# Designing a minibinder for an ABM domain-containing protein

The target is an ABM domain-containing protein from Simonsiella muelleri.

Target sequence: MIGAVSDCSVPLENQAEFEKLMSDFIRYTRRQPGCIYYDFGRVAGNSTQYIVVQKWATEADLENYLADPEFRLKVMKIIKLAKDLLAVETFNLLI

Starting binder: MSFVEIAVEKARQLLELYPTTDDPRFKKYYLDLARDFLNEVRANRAELTNPAAIKIFNRAQRTYRKYFREMQ

All structures and binding effects here are computed, not measured, and may be mistaken.

## Helix 1 and outlying positions

Q: Would ordering K10R with L17V give me a better binder than the starting design?

A: No, a worse one is predicted. In binder helix 1, R10 keeps hydrogen bonds to the target's I79 and A82 backbone but loses K80 and K83. The shorter V17 still meets target L85, but not L86 or A87. Either mutation could be responsible.

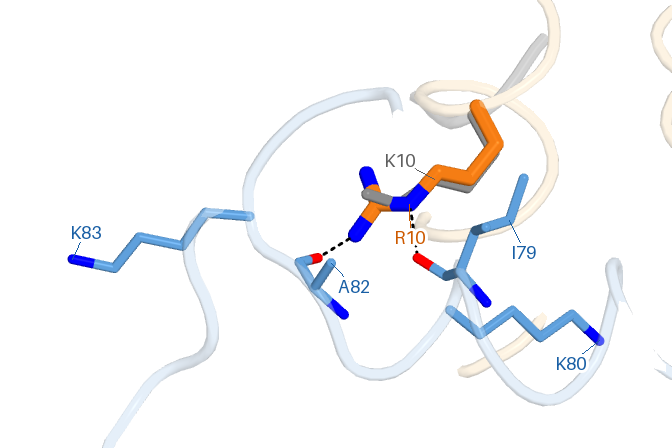
K10R near target I79, K80, A82 and K83, with the old side chain gray, the new one orange and target residues blue. Throughout, dashed lines are the polar contacts of just the one model drawn; the discussion ignores those that don't recur across predictions.

Q: Compared with the incumbent, does T20V with N58E improve binding?

A: Yes, predicted binding improves, and both carry forward. Binder position 20, in helix 1, only grazes target A87 before and after; position 58, in helix 3, has no lasting contact. Elsewhere, binder L14 trades target L85 for I79, D23 meets T90, F26 meets A4, and K10 loses its bond to K83. The benefit may be indirect.

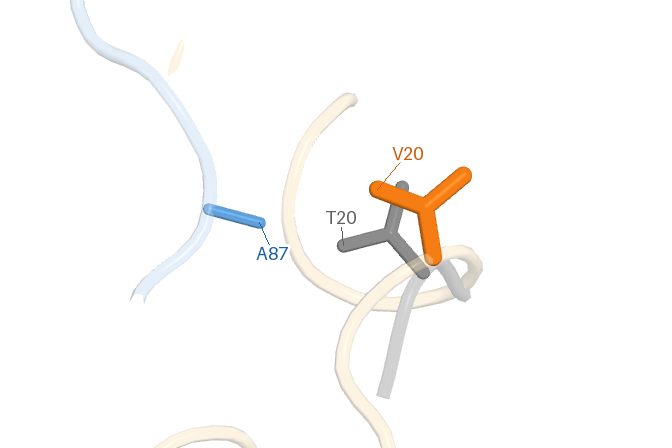
T20V beside target A87.

Q: How does binding shift, if at all, with M71S?

A: It doesn't shift in the prediction, and M71 stays. Neither side chain at this binder helix 3 position engages the target, which probably explains the indifference.

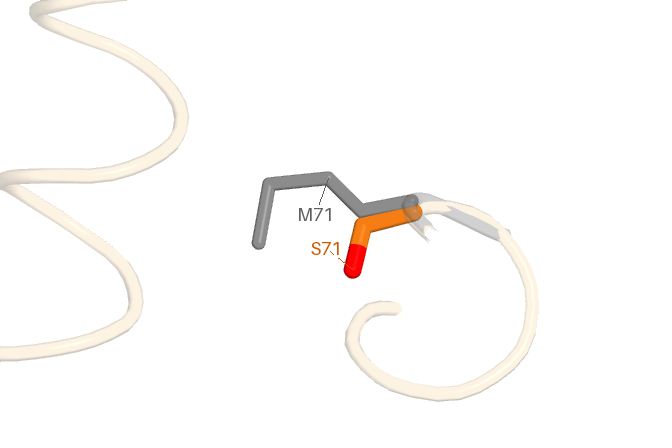
M71S, with no target residue close enough to draw.

## The loop and helix 2

Q: Is binding lower or higher after D22R?

A: Higher, as predicted, and R22 joins the incumbent. In the binder's loop, D22 had no lasting contact, while arginine brushes target E89. Swapping negative for positive charge near a glutamate plausibly helps, though no salt bridge appears.

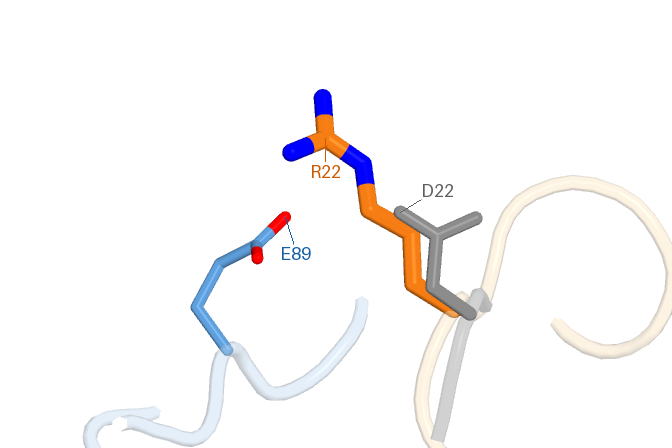
D22R near target E89.

Q: Give me a call on R22I with D32T: keep, cut, or indifferent?

A: Cut; modelled binding worsens. Binder I22 loses the brush with target E89. In helix 2, T32 lies against target R72 as D32 did, but uncharged. Each mutation removes a charge near an opposite one, so either could contribute.

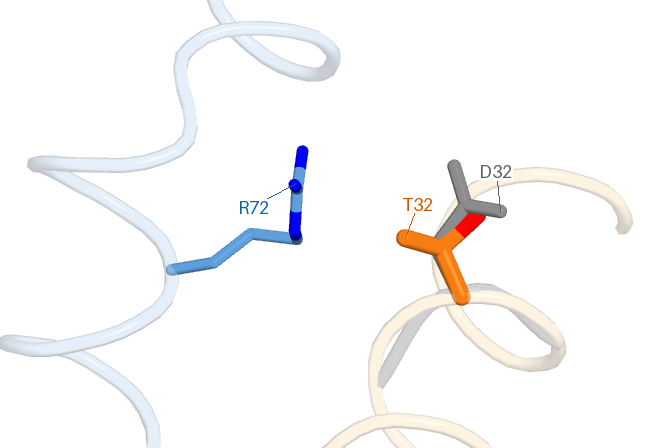
D32T beside target R72.

Q: Would ordering Y30Q give me a better binder?

A: No, an equivalent one is expected, so Y30 stays. This binder helix 2 tyrosine hydrogen-bonds to the target's V88 backbone, whereas glutamine only skims V88. The bond seems dispensable.

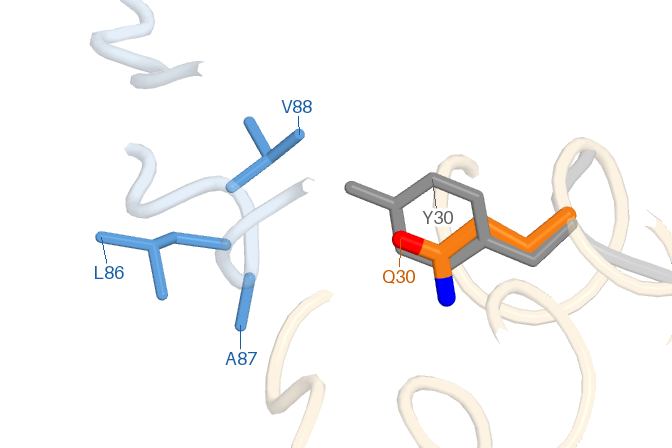
Y30Q near target L86, A87 and V88.

Q: Against the incumbent, does R22K with R25I improve binding?

A: No, computed binding is on a par, and neither is adopted. Binder K22 stays positive but loses touch with target E89. In helix 2, I25 keeps arginine's contacts with target E59, L62 and E63, minus the E59 salt bridge. A new bridge from binder D32 to target R72 may compensate.

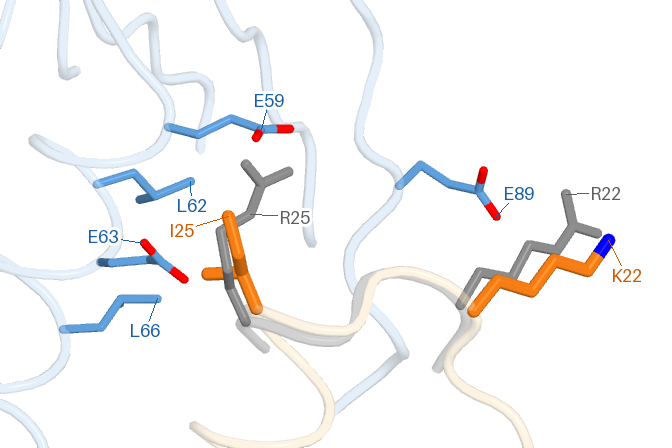
R25I and R22K near target E59, L62, E63, L66 and E89.

Q: How does binding shift with R22L and D23N?

A: It shifts sharply downward in the prediction. In the binder's loop, L22 loses target E89, while N23 retains aspartate's hydrogen bond and contact with target T90. Binder R25, F26 and D32 also shed contacts. Losing both charges may unsettle the loop, but the local contacts hardly explain so large a drop.

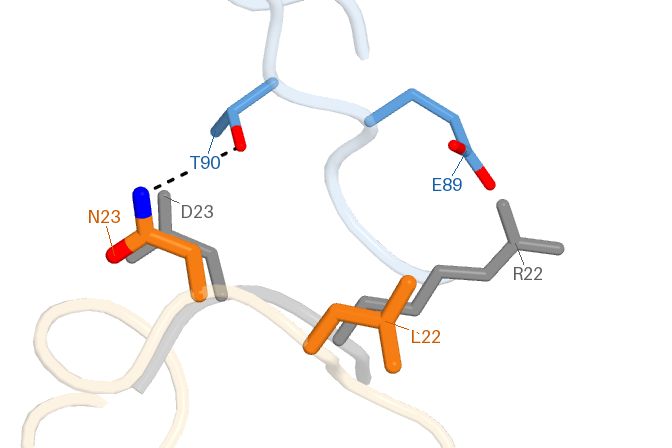
D23N and R22L near target E89 and T90.

## Both faces of the binding helices

Q: Is binding lower or higher after K10R with Y29D?

A: Much lower, by prediction. Binder R10 hydrogen-bonds to the target's I79, K80 and A82 backbone but lacks lysine's packing against I79 and K80. In helix 2, Y29 rested on target L66 and R72; D29 meets F71 instead. A charge probably suits this greasy patch poorly, though R10 may share the blame.

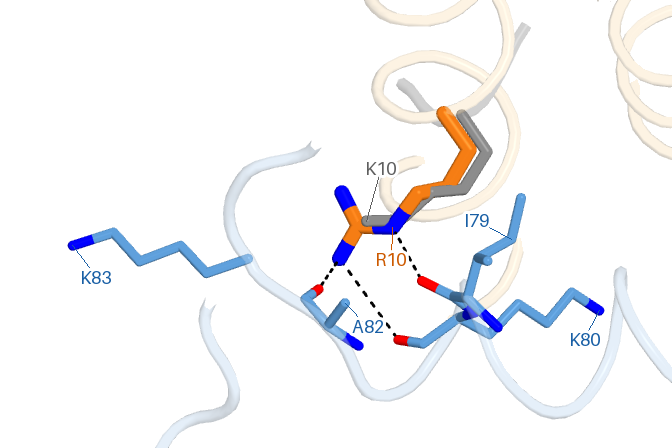
K10R near target I79, K80, A82 and K83.

Q: Keep, cut, or indifferent on L17A with D36G?

A: Cut; predicted binding worsens. Binder L17 covered target L85, L86 and A87, while alanine scarcely reaches L85. In helix 2, G36 gives up the salt bridge to target R72 and most contact with M76. Both mutations strip away interface, and glycine may also loosen the helix.

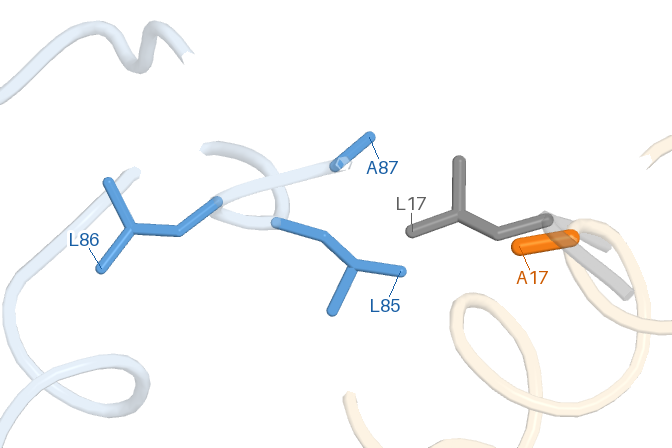
L17A near target L85, L86 and A87.

Q: Would ordering I6Q with D36E give me a better binder?

A: No, a far worse one is expected. In binder helix 1, Q6 loses isoleucine's contact with target K80. Binder E36 still lies against target R72 and M76, but the salt bridge disappears despite the retained charge. Side-chain length may matter at 36, although the two effects cannot be separated.

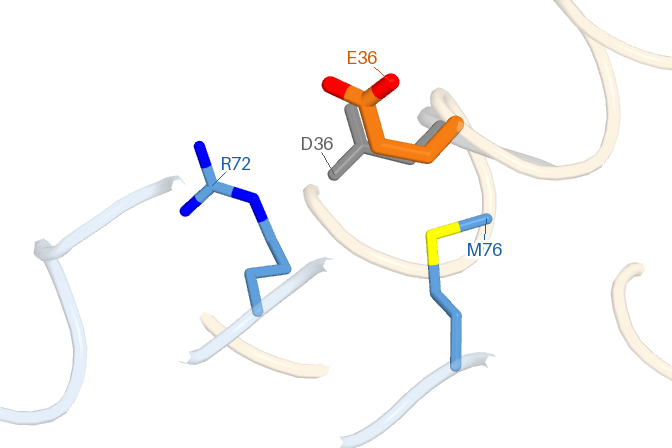
D36E beside target R72 and M76.

Q: Compared with the incumbent, does K10W with T21F improve binding?

A: No, predicted binding declines steeply, and the binder cannot be placed reliably, so its new contacts are unknown. Binder K10 bonded to the target's I79 and A82 backbone, and loop residue T21 grazed target A87 and V88. Bulky rings may not fit at one or both sites.

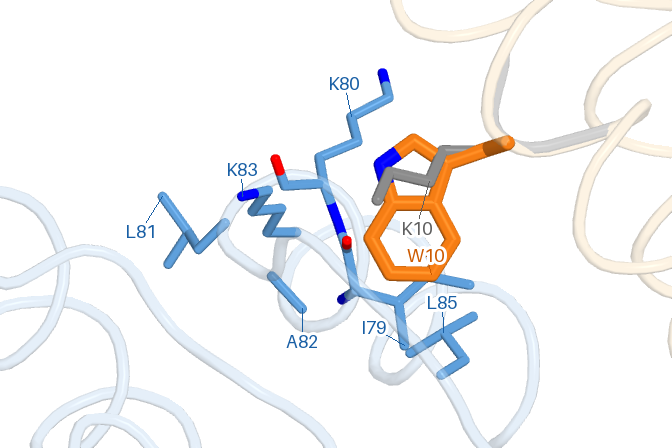
K10W, laid onto the earlier design's pose, near target I79, K80, L81, A82, K83 and L85.

Q: How does binding shift with L33I and F37Y?

A: Downward, in the model. In binder helix 2, I33 keeps target R72 but loses V75. Y37 preserves phenylalanine's contacts with target M76, I79 and K80 and adds a hydrogen bond to the M76 backbone. That bond may not repay the cost of burying a hydroxyl, or of reshaping position 33.

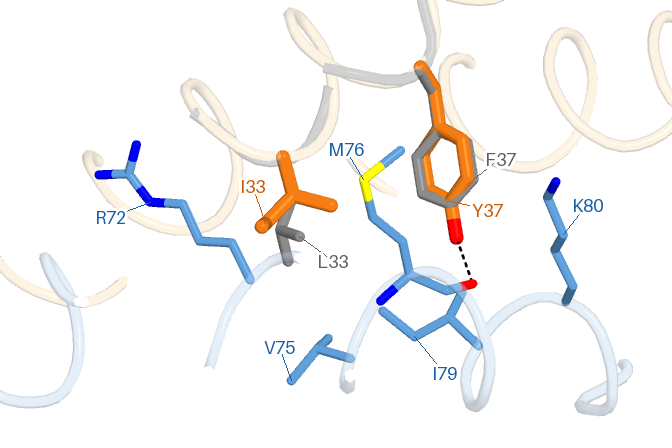
F37Y and L33I near target R72, V75, M76, I79 and K80.

## The target's helix end and adjoining strands

Q: Is binding lower or higher after K10A?

A: Lower, as computed. Binder A10 only grazes target I79, losing the backbone bonds to I79 and A82 and the contact with K80. Binder Q13 finds new contacts along target K83 to L85, apparently not enough. Lysine's long stem and charged tip seem suited to the exposed backbone where this target helix ends.

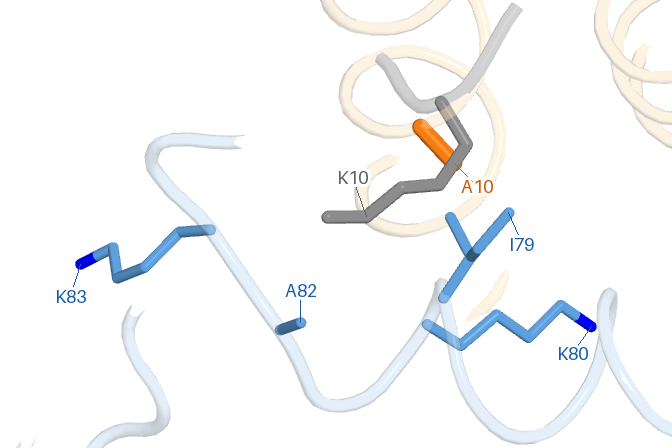
K10A near target I79, K80, A82 and K83.

Q: What is the call on D23F: keep, cut, or indifferent?

A: Cut; predicted binding worsens greatly. In the binder's loop, phenylalanine still touches target T90 but cannot hydrogen-bond to it, and binder R25, F26 and D32 lose contacts. The design containing N23 kept that bond and also fell far, so aspartate's charge may matter too.

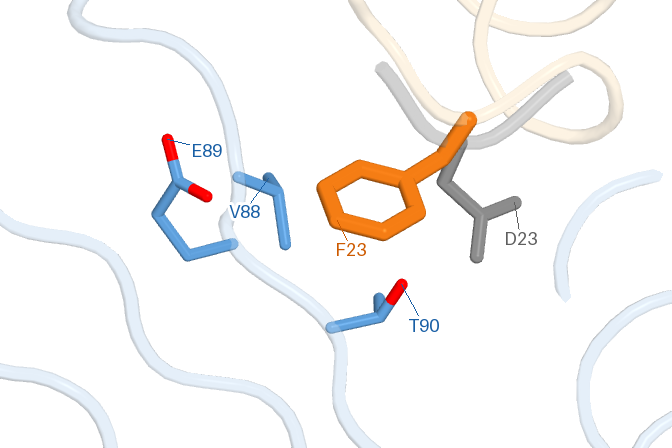
D23F near target V88, E89 and T90.

Q: Would ordering F3E with L14V give me a better binder?

A: Yes, a better one is predicted, and both are kept. In binder helix 1, F3 had no lasting contact, whereas E3 forms a salt bridge with target K80. L14 rested against target I79; V14 only brushes I79 and L85. The bridge is a plausible cause, but neither mutation is tested alone.

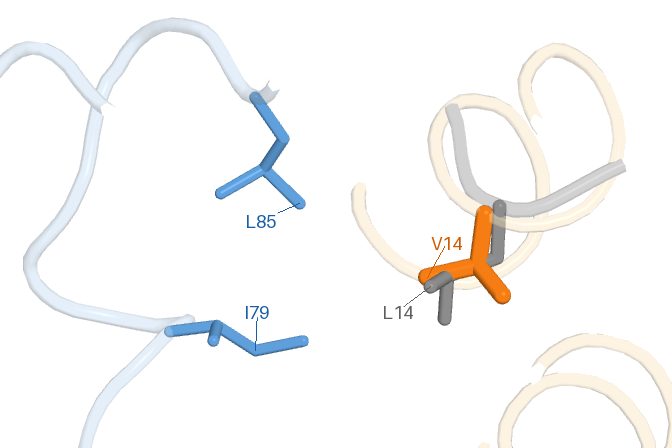
L14V near target I79 and L85.

## What this target wants from a binder

The best design combines F3E, L14V, T20V, D22R and N58E. It is predicted to bind far better than the starting design, with a confidently modelled interface.

Final binder: MSEVEIAVEKARQVLELYPVTRDPRFKKYYLDLARDFLNEVRANRAELTNPAAIKIFERAQRTYRKYFREMQ

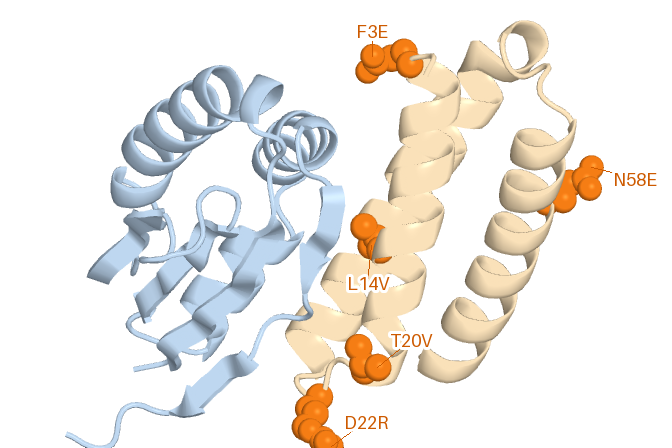
The final complex, with the target pale blue, the binder pale orange and side chains that differ from the start as orange spheres.

The predictions favor a hydrophobic center. Binder I6 and F37 lie around target K80, L17 covers L85 to A87, F26 reaches A4, L62, L66, V88 and T90, and Y29 and L33 flank R72. This support comes from the modelled contacts and paired mutations, and F26 is never varied.

Around that center, the predictions favor well-placed charges. Single mutations support lysine at binder position 10 for the target's I79 and A82 backbone, aspartate at 23 for T90, and arginine at 22 near E89. Binder D36 pairs with target R72, and E3 and E40 with K80. Positions 30 and 71, and probably 25, tolerate the changes tried.

The predictions argue against replacing binder K10 or D23 and, less certainly, against shrinking L17, putting an acid at 29, or trading D36 for glycine or glutamate.